# A minibinder against a staphylococcal replication initiator A protein

The binder covers a surface built from a helix, a loop that follows it, and a strand running into the C-terminal tail. Isoleucines lie across this patch, interspersed with acidic side chains and exposed backbone. The target is a replication initiator A N-terminal domain-containing protein from Staphylococcus, possibly represented here by a single domain. All structures and outcomes below are computational predictions, and none has been tested experimentally.

Target sequence: MGQPNTKHFVIDKILFEKEEYRSLSDGAKLTYGILDDYIKVAIDNKWIDQDGIYIWISSEQLGYILNKSNNTVSKIKKELEEVGLLKQKRVGRSQPNKLYIAEPTE

Starting binder, 87 residues: SPNWKGDDVLAQEARSFLENMPPRKLAIIRRRLMGFLRDNPGASMEEIIAVVLDVLQNELGYTSDETAVFRLKAAVREMIRYFRELQ

In silico complex, binder last:
């Protein structure tokens, strides 16, 4: 599985400015930035289907990056889905979900 | 509806792919796609994607990796726009 080749995560200021995003936990905002950094990896790996570019990493991998439990990662994903920044698609029983992220809206 | 990250980048990559195709191959995919659309005005994007990938891979010899961008609805919409601009 590929990984980002940067030294920085970028956190969009709009996540702190727009009311609908201010409800996101700090972990959720950070996680969005981490997933955003994976977009180039996804393109390079041809993780593309009719719905978009998907980040194909496990909850365990994401938990390792965040130093958080799978339960915490699951709650973070729910937060991001509730505000329309994340969509998940199930692939199969023993495979990670496909993760699609959206541009924040002004 | 959400603006999914990377769709714009991949649509631009689709246009670049078309601009760099040999003219004979471009004419073939243009004819096959535009003919399919004319004959099937109710076709879903899934059906249109399937036609595009089939022609590129099975008729024109491109690999699955080379044509990955055309799995995306936004990229196939860009292809349709590109061919309509040529008229």
């Amino acid at each position: 599985m590929g990984q980002p080749n940067t030294k920085h995560f970028v956190i969009d200021k709009i996540l702190f400015e727009k009311e609908e995003y201010r409800s996101l936990s700090d972990g959720a905002k950070l996680t969005y930035g981490i997933l955003d950094d994976y977009i180039k990896v996804a393109i390079d790996n041809k993780w593309i289907d009719q719905d978009g570019i998907y980040i194909w990493i496990s909850s365990e991998q994401l938990g390792y990056i965040l130093n958080k439990s799978n339960n915490t990662v699951s709650k973070i994903k729910k937060e991001l889905e509730e505000v329309g920044l994340l969509k998940q698609k199930r692939v199969g029983r023993s495979q990670p979900n496909k993760l699609y992220i959206a541009e924040p809206t002004e | 509806s959400p603006n999914w990250k990377g769709d714009d980048v991949l649509a631009q990559e689709a246009r670049s792919f078309l601009e760099n195709m040999p003219p004979r191959k471009l004419a073939i995919i243009r004819r096959r796609l535009m003919g399919f659309l004319r004959d099937n005005p109710g076709a879903s994007m899934e059906e249109i994607i399937a036609v595009v990938l089939d022609v590129l891979q099975n008729e024109l010899g491109y690999t699955s990796d080379e044509t990955a961008v055309f799995r995306l609805k936004a990229a196939v919409r860009e292809m349709i726009r590109y061919f309509r601009e040529l008229q």

Every mutation is in the binder. Each variant is made from, and compared with, the best design so far, called the reference. At first this is the starting binder.

## Helices 1 and 4

Per the model, p.Asp65Glu + p.Arg71Val probably impairs recognition of the target severely, and no reliable complex is obtained. In the reference, Asp65 of helix 4 only grazes target Lys46. Arg71, in the same helix, hydrogen-bonds to the backbone of target Lys46 and Ile48, lies against Ile48 and Asp49, and pairs its own backbone with that of Gln50. A valine side chain cannot donate hydrogen bonds, which may account for the loss, but the two mutations cannot be judged separately.

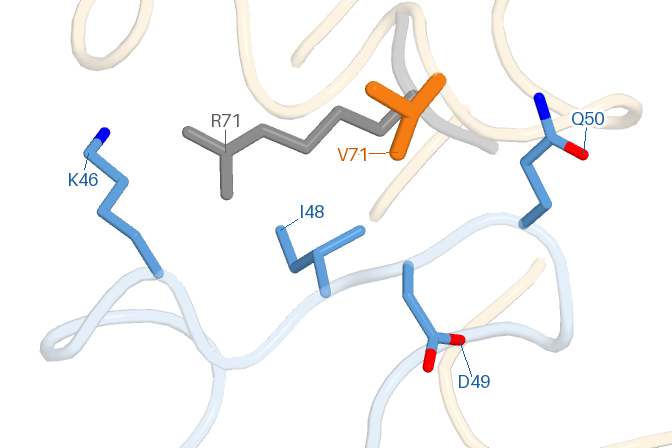
The p.Arg71Val site near target Lys46, Ile48, Asp49 and Gln50, with the old side chain gray, the new one orange and target residues blue. The close-ups each come from a single predicted structure, whose polar contacts are dashed; only those that persist from model to model count as bonds in the text.

It seems that p.Glu13Met, when placed in the reference, is highly unfavorable to predicted binding. Glu13 sits in helix 1 and has no persistent contact with the target, yet with methionine there the binder cannot be placed with confidence. The contacts do not explain this result.

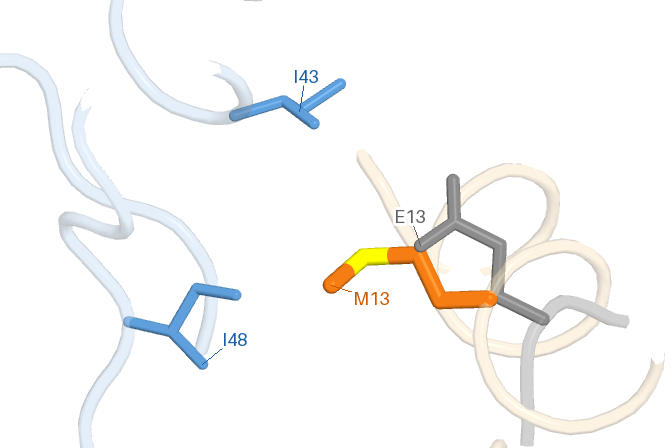
The p.Glu13Met site, with target Ile43 and Ile48.

Carrying p.Asp65Ala, the binder is expected to attach much less firmly, and its position on the target becomes uncertain. Although Asp65 makes only glancing contact with target Lys46, its negative charge may complement that lysine or help stabilize helix 4. The earlier glutamate keeps the charge, but it comes with another mutation and so cannot test this idea.

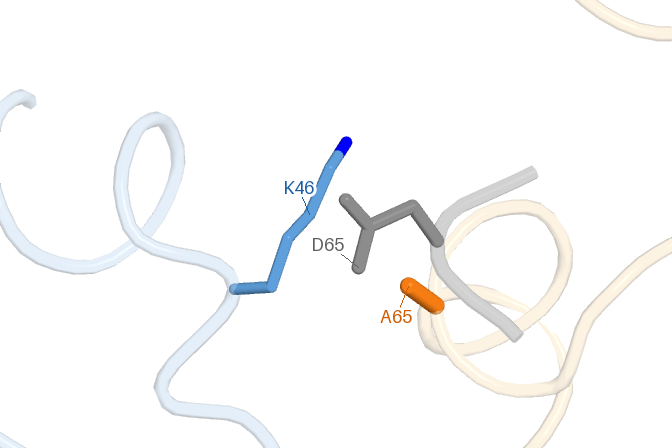
The p.Asp65Ala site, with target Lys46.

The computed outcome of p.Glu13Tyr for engagement of the target is a large loss, with no dependable binding mode. As with methionine, a bulky, uncharged side chain replaces a glutamate that has no lasting target contact. The charge may matter indirectly, or the starting complex may simply be easy to unsettle.

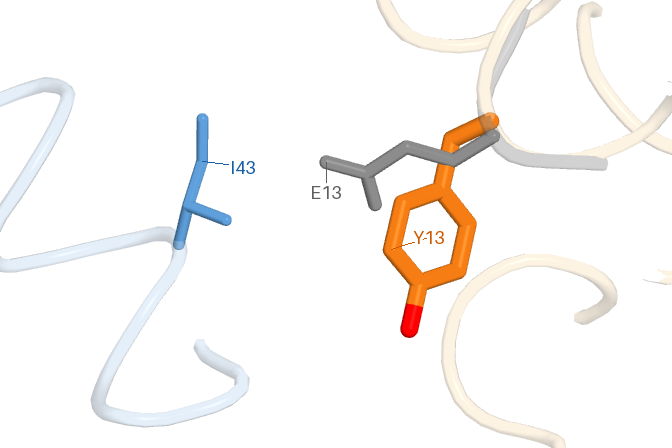
The p.Glu13Tyr variant superimposed on the pose of the earlier design, with target Ile43.

Per the model, p.Ala68Trp probably impairs recognition to a large degree. Ala68 of helix 4 rests against target Lys46 in the reference, whereas the variant yields no trustworthy arrangement of the two chains. An indole ring may be too large for a place where the helix comes within a methyl group's reach of the target.

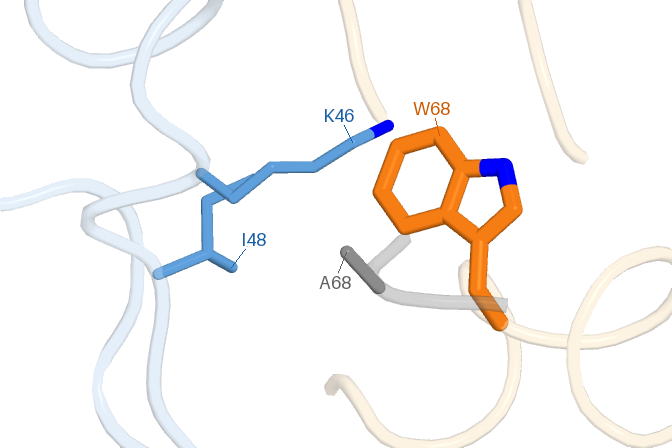
The p.Ala68Trp site, with target Lys46 and Ile48.

## The N-terminal loop and the region around the helix 4–5 junction

It seems that p.Lys5Ile is strongly unfavorable to modelled binding, leaving the complex poorly defined. Lys5, in the binder's N-terminal loop, forms salt bridges with target Asp36 and Glu103. It also lies against Ile39 and Ile101 and shares a backbone hydrogen bond with Ile101. Lysine suits this mixed site because it carries a charge at the end of a hydrocarbon chain. Isoleucine offers only hydrocarbon, so the loss of charge is a plausible cause.

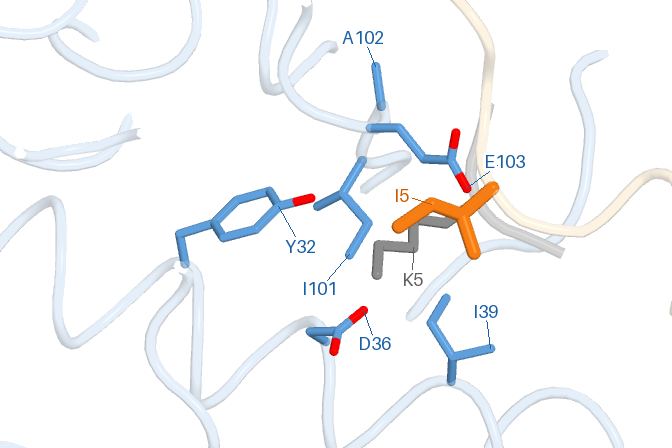
The p.Lys5Ile site, with target Tyr32, Asp36, Ile39, Ile101, Ala102 and Glu103.

Carrying p.Glu46Ala + p.Ala68Leu, the binder is predicted to attach less firmly. In helix 3, Glu46 lies against target Gln50, which alanine scarcely reaches. Leu68 keeps the contact with target Lys46 and adds Ile48, while binder Lys73 gains a salt bridge with target Asp51. However, binder Arg71 loses its hydrogen bonds to the backbone of target Lys46 and Ile48. The leucine may crowd the arginine, although neither mutation is tested alone.

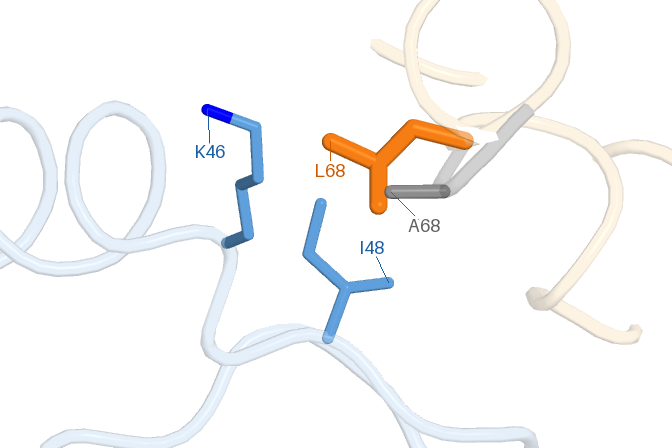
The p.Ala68Leu site, with target Lys46 and Ile48.

The predicted outcome of p.Leu72Trp + p.Lys73Leu is a large loss of engagement, and no credible pose emerges. Leu72, which links helices 4 and 5, sits against target Gly52, and Lys73 of helix 5 contacts target Gln50. Tryptophan may overfill the space beside the glycine, and leucine removes a positive charge near an acidic loop. Either change could be responsible.

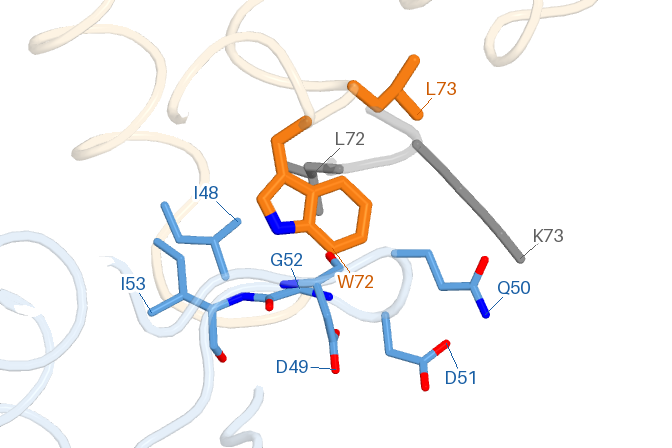
The p.Leu72Trp + p.Lys73Leu sites, with target Ile48, Asp49, Gln50, Asp51, Gly52 and Ile53.

Per the model, p.Leu72Ala probably enhances recognition greatly, and this variant becomes the reference. Where leucine presses on target Gly52, alanine lightly brushes Ile48, Asp49, Gln50 and Gly52. Binder Leu10 now reaches Gly52 as well, although Arg71 gives up its hydrogen bond to the backbone of target Ile48. The smaller side chain probably lets the target loop settle against the binder. The gain also shows that this particular Arg71 bond can be spared.

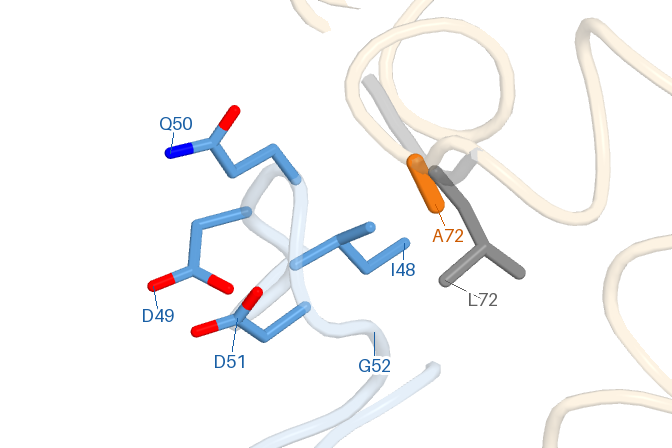
The p.Leu72Ala site, with target Ile48, Asp49, Gln50, Asp51 and Gly52.

It seems that p.Lys5Leu, when placed in the new reference, is very unfavorable to predicted binding. Leucine touches target Asp36, Ile39, Ile101 and Glu103 and retains the backbone bond to Ile101, but the salt bridges are gone. Nearby, binder Asn3 trades its packing against target Glu103 for a hydrogen bond, and Trp4 gains contact with target Leu86. These adjustments apparently do not make up for leaving the carboxylates without a charged partner.

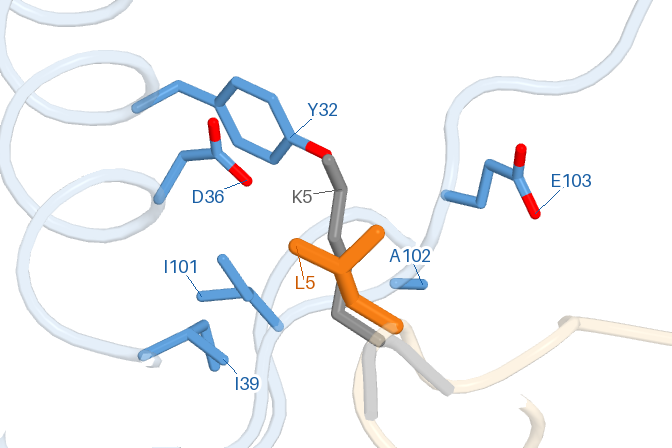
The p.Lys5Leu site, with target Tyr32, Asp36, Ile39, Ile101, Ala102 and Glu103.

Carrying p.Lys5Met, the binder is expected to attach less firmly. Methionine preserves the contacts with target Ile39, Ile101 and Glu103 and the backbone bond, but forms no salt bridge. Binder Trp4 again reaches target Leu86, and Asn3 no longer lies against Glu103. The penalty is milder than with leucine, perhaps because an unbranched chain better mimics lysine. Every replacement so far lacks the positive charge, and every one fares worse.

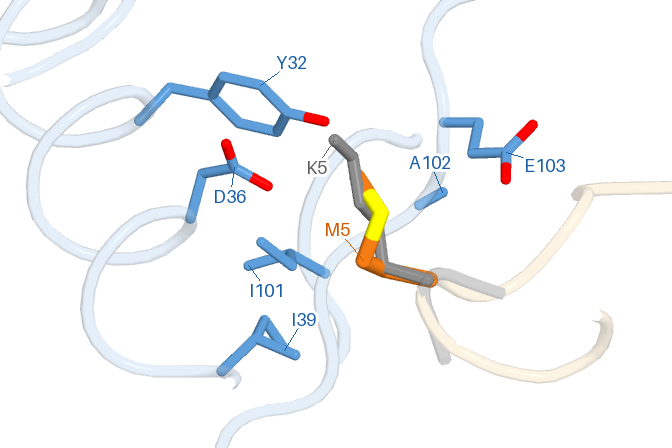
The p.Lys5Met site, with target Tyr32, Asp36, Ile39, Ile101, Ala102 and Glu103.

The modelled outcome of p.Trp4Asp + p.Ala68Leu is a large loss of engagement, with the binder no longer reliably positioned. Trp4, in the N-terminal loop, spreads across target Lys87, Tyr100, Ile101 and Ala102, a surface that a small, charged aspartate could hardly cover. Leu68 again replaces the alanine beside target Lys46. Removal of the ring is a likely contributor, but the leucine also appears in an earlier unfavorable pair and may share the blame.

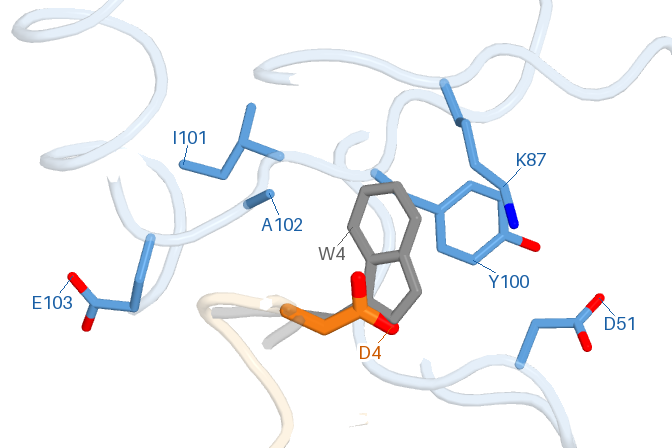
The p.Trp4Asp site, with target Asp51, Lys87, Tyr100, Ile101, Ala102 and Glu103.

## The isoleucine patch and the margins of the interface

Per the model, p.Val51Asn + p.Ala72Ser probably leaves recognition intact, and the reference is retained. Position 51 in helix 3 has no sustained target contact as either valine or asparagine. Ser72 skims target Ile48, Asp49, Gln50 and Gly52 just as alanine does. This suggests that small size matters more than polarity at position 72.

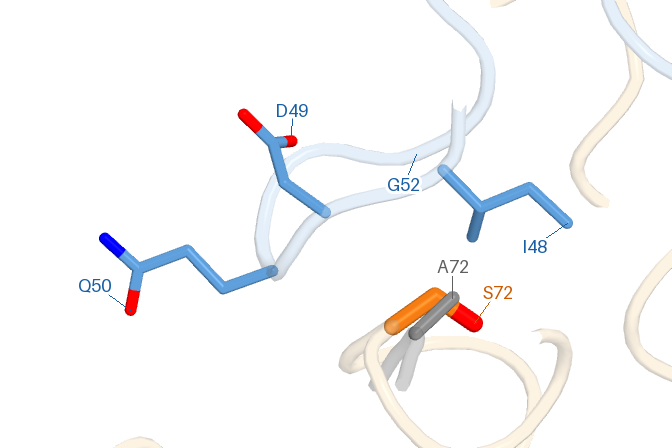
The p.Ala72Ser site, with target Ile48, Asp49, Gln50 and Gly52.

It seems that p.Leu10Gln is highly unfavorable to computed binding. Leu10 of helix 1 nestles against target Ile48, Gly52 and Ile53, whereas glutamine keeps only Ile53. Binder Trp4 gains contact with target Leu86, without rescuing the variant. A polar amide is probably a poor match for this hydrophobic patch, where it would shed water with little in return.

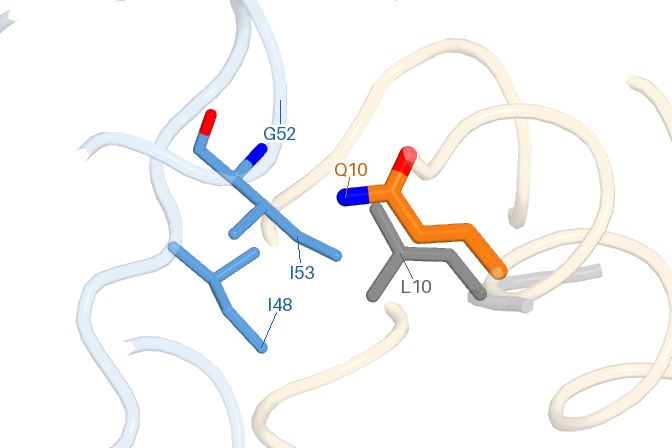
The p.Leu10Gln site, with target Ile48, Gly52 and Ile53.

Carrying p.Asn3Lys + p.Val9Tyr, the binder is predicted to attach more firmly, and both mutations enter the reference. In the N-terminal loop, Lys3 lies against target Glu103 and shares a backbone hydrogen bond with it, as asparagine does. The added charge may suit that glutamate, although no salt bridge is seen. In helix 1, Val9 contacts target Ile43, while the larger tyrosine spans Ile43 and Ile53. Broader hydrophobic coverage could explain the gain, but neither mutation can be credited alone.

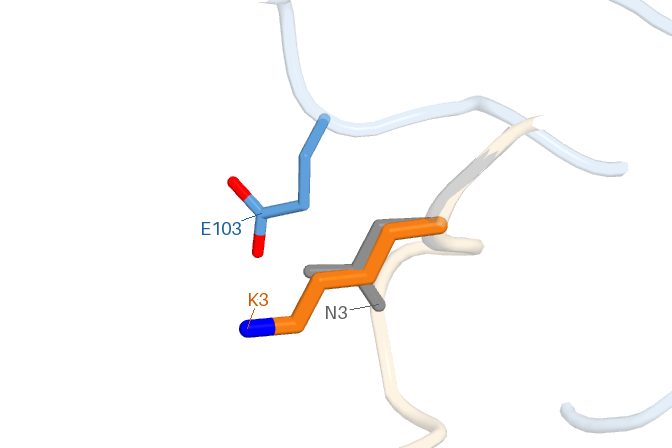
The p.Asn3Lys site, with target Glu103.

The predicted outcome of p.Glu46Pro for engagement is essentially no change, so it is not carried forward. Proline in helix 3 makes only marginal contact with target Gln50, against which the glutamate rests, and binder Lys73 gains a salt bridge with target Asp51. These effects may offset each other, or both may be minor. The same changes accompany p.Glu46Ala + p.Ala68Leu, hinting that the leucine is the costlier member of that pair.

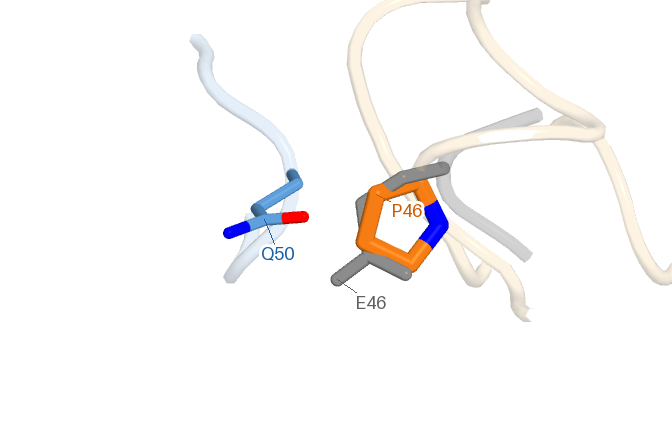
The p.Glu46Pro site, with target Gln50.

Per the model, p.Ala27Glu probably leaves recognition about as it is, and the reference stands. Position 27 lies in helix 2, where neither side chain maintains contact with the target. The added charge is presumably accommodated by solvent.

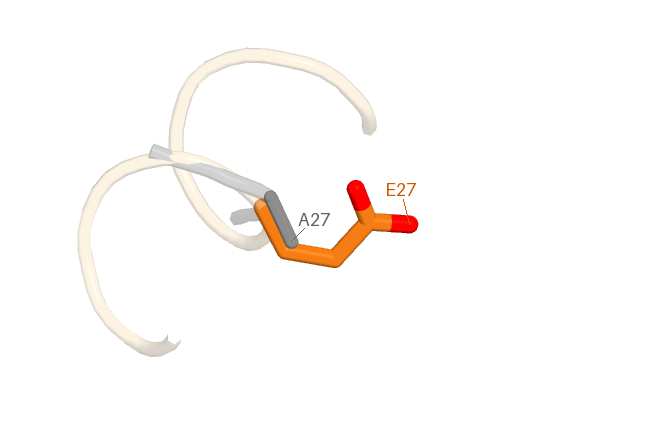
The p.Ala27Glu site, with no target residue near enough to be drawn.

It seems that p.Tyr9Pro is strongly unfavorable to predicted binding, and it is not adopted. Tyrosine covers target Ile43 and Ile53, but proline holds no stable contact with the target. Proline also lacks a backbone amide hydrogen and may distort helix 1 next to Leu10. The result supports a role for position 9, without establishing how much tyrosine adds over valine.

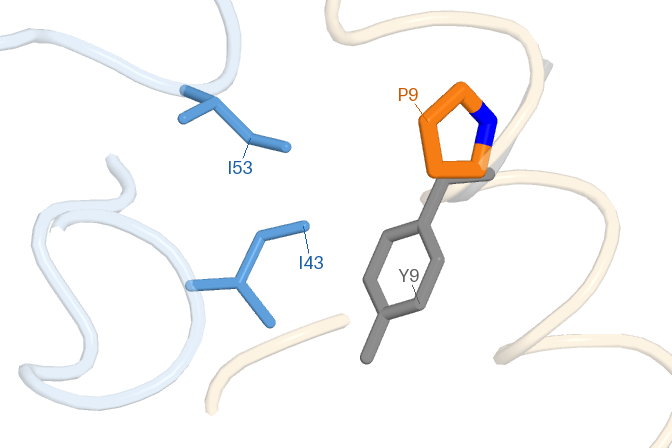
The p.Tyr9Pro site, with target Ile43 and Ile53.

## The interface as a whole

The best design carries p.Asn3Lys + p.Val9Tyr + p.Leu72Ala. It is predicted to bind far better than the starting binder, and its interface is modelled with confidence.

Final binder: SPKWKGDDYLAQEARSFLENMPPRKLAIIRRRLMGFLRDNPGASMEEIIAVVLDVLQNELGYTSDETAVFRAKAAVREMIRYFRELQ

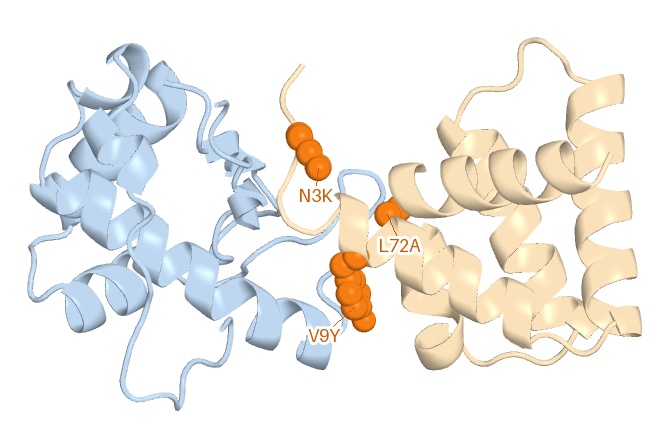
The whole final complex, with the target pale blue, the binder pale orange and the side chains that differ from the start shown as orange spheres.

Along the target's C-terminal strand and tail, the predictions favor an extended binder loop whose positions 3 and 5 pair their backbones with target Glu103 and Ile101. Position 5 needs a long, positively charged side chain to meet target Asp36 and Glu103. A broad aromatic ring at position 4 appears suited to target Lys87 through its hydrocarbon chain and to Tyr100, Ile101 and Ala102, although it is never changed alone. On helix 1, the favored designs cover target Ile43, Ile48 and Ile53 with tyrosine at position 9 and leucine at position 10.

The target loop from Lys46 to Gly52 appears to want a close approach, with small residues at binder positions 68 and 72. In the final model, binder Arg71 hydrogen-bonds to the backbone of target Lys46, and both Arg71 and Lys73 pair their backbones with target Gln50, which binder Glu46 and Ile49 also contact. Binder positions 27, 46 and 51 seem more tolerant.

The predictions argue against hydrophobic replacements for binder Lys5, a polar residue at position 10, proline at position 9, and bulk at positions 68 and 72. They also favor keeping binder Glu13 and Asp65, whose sensitivity to mutation exceeds what their contacts would suggest.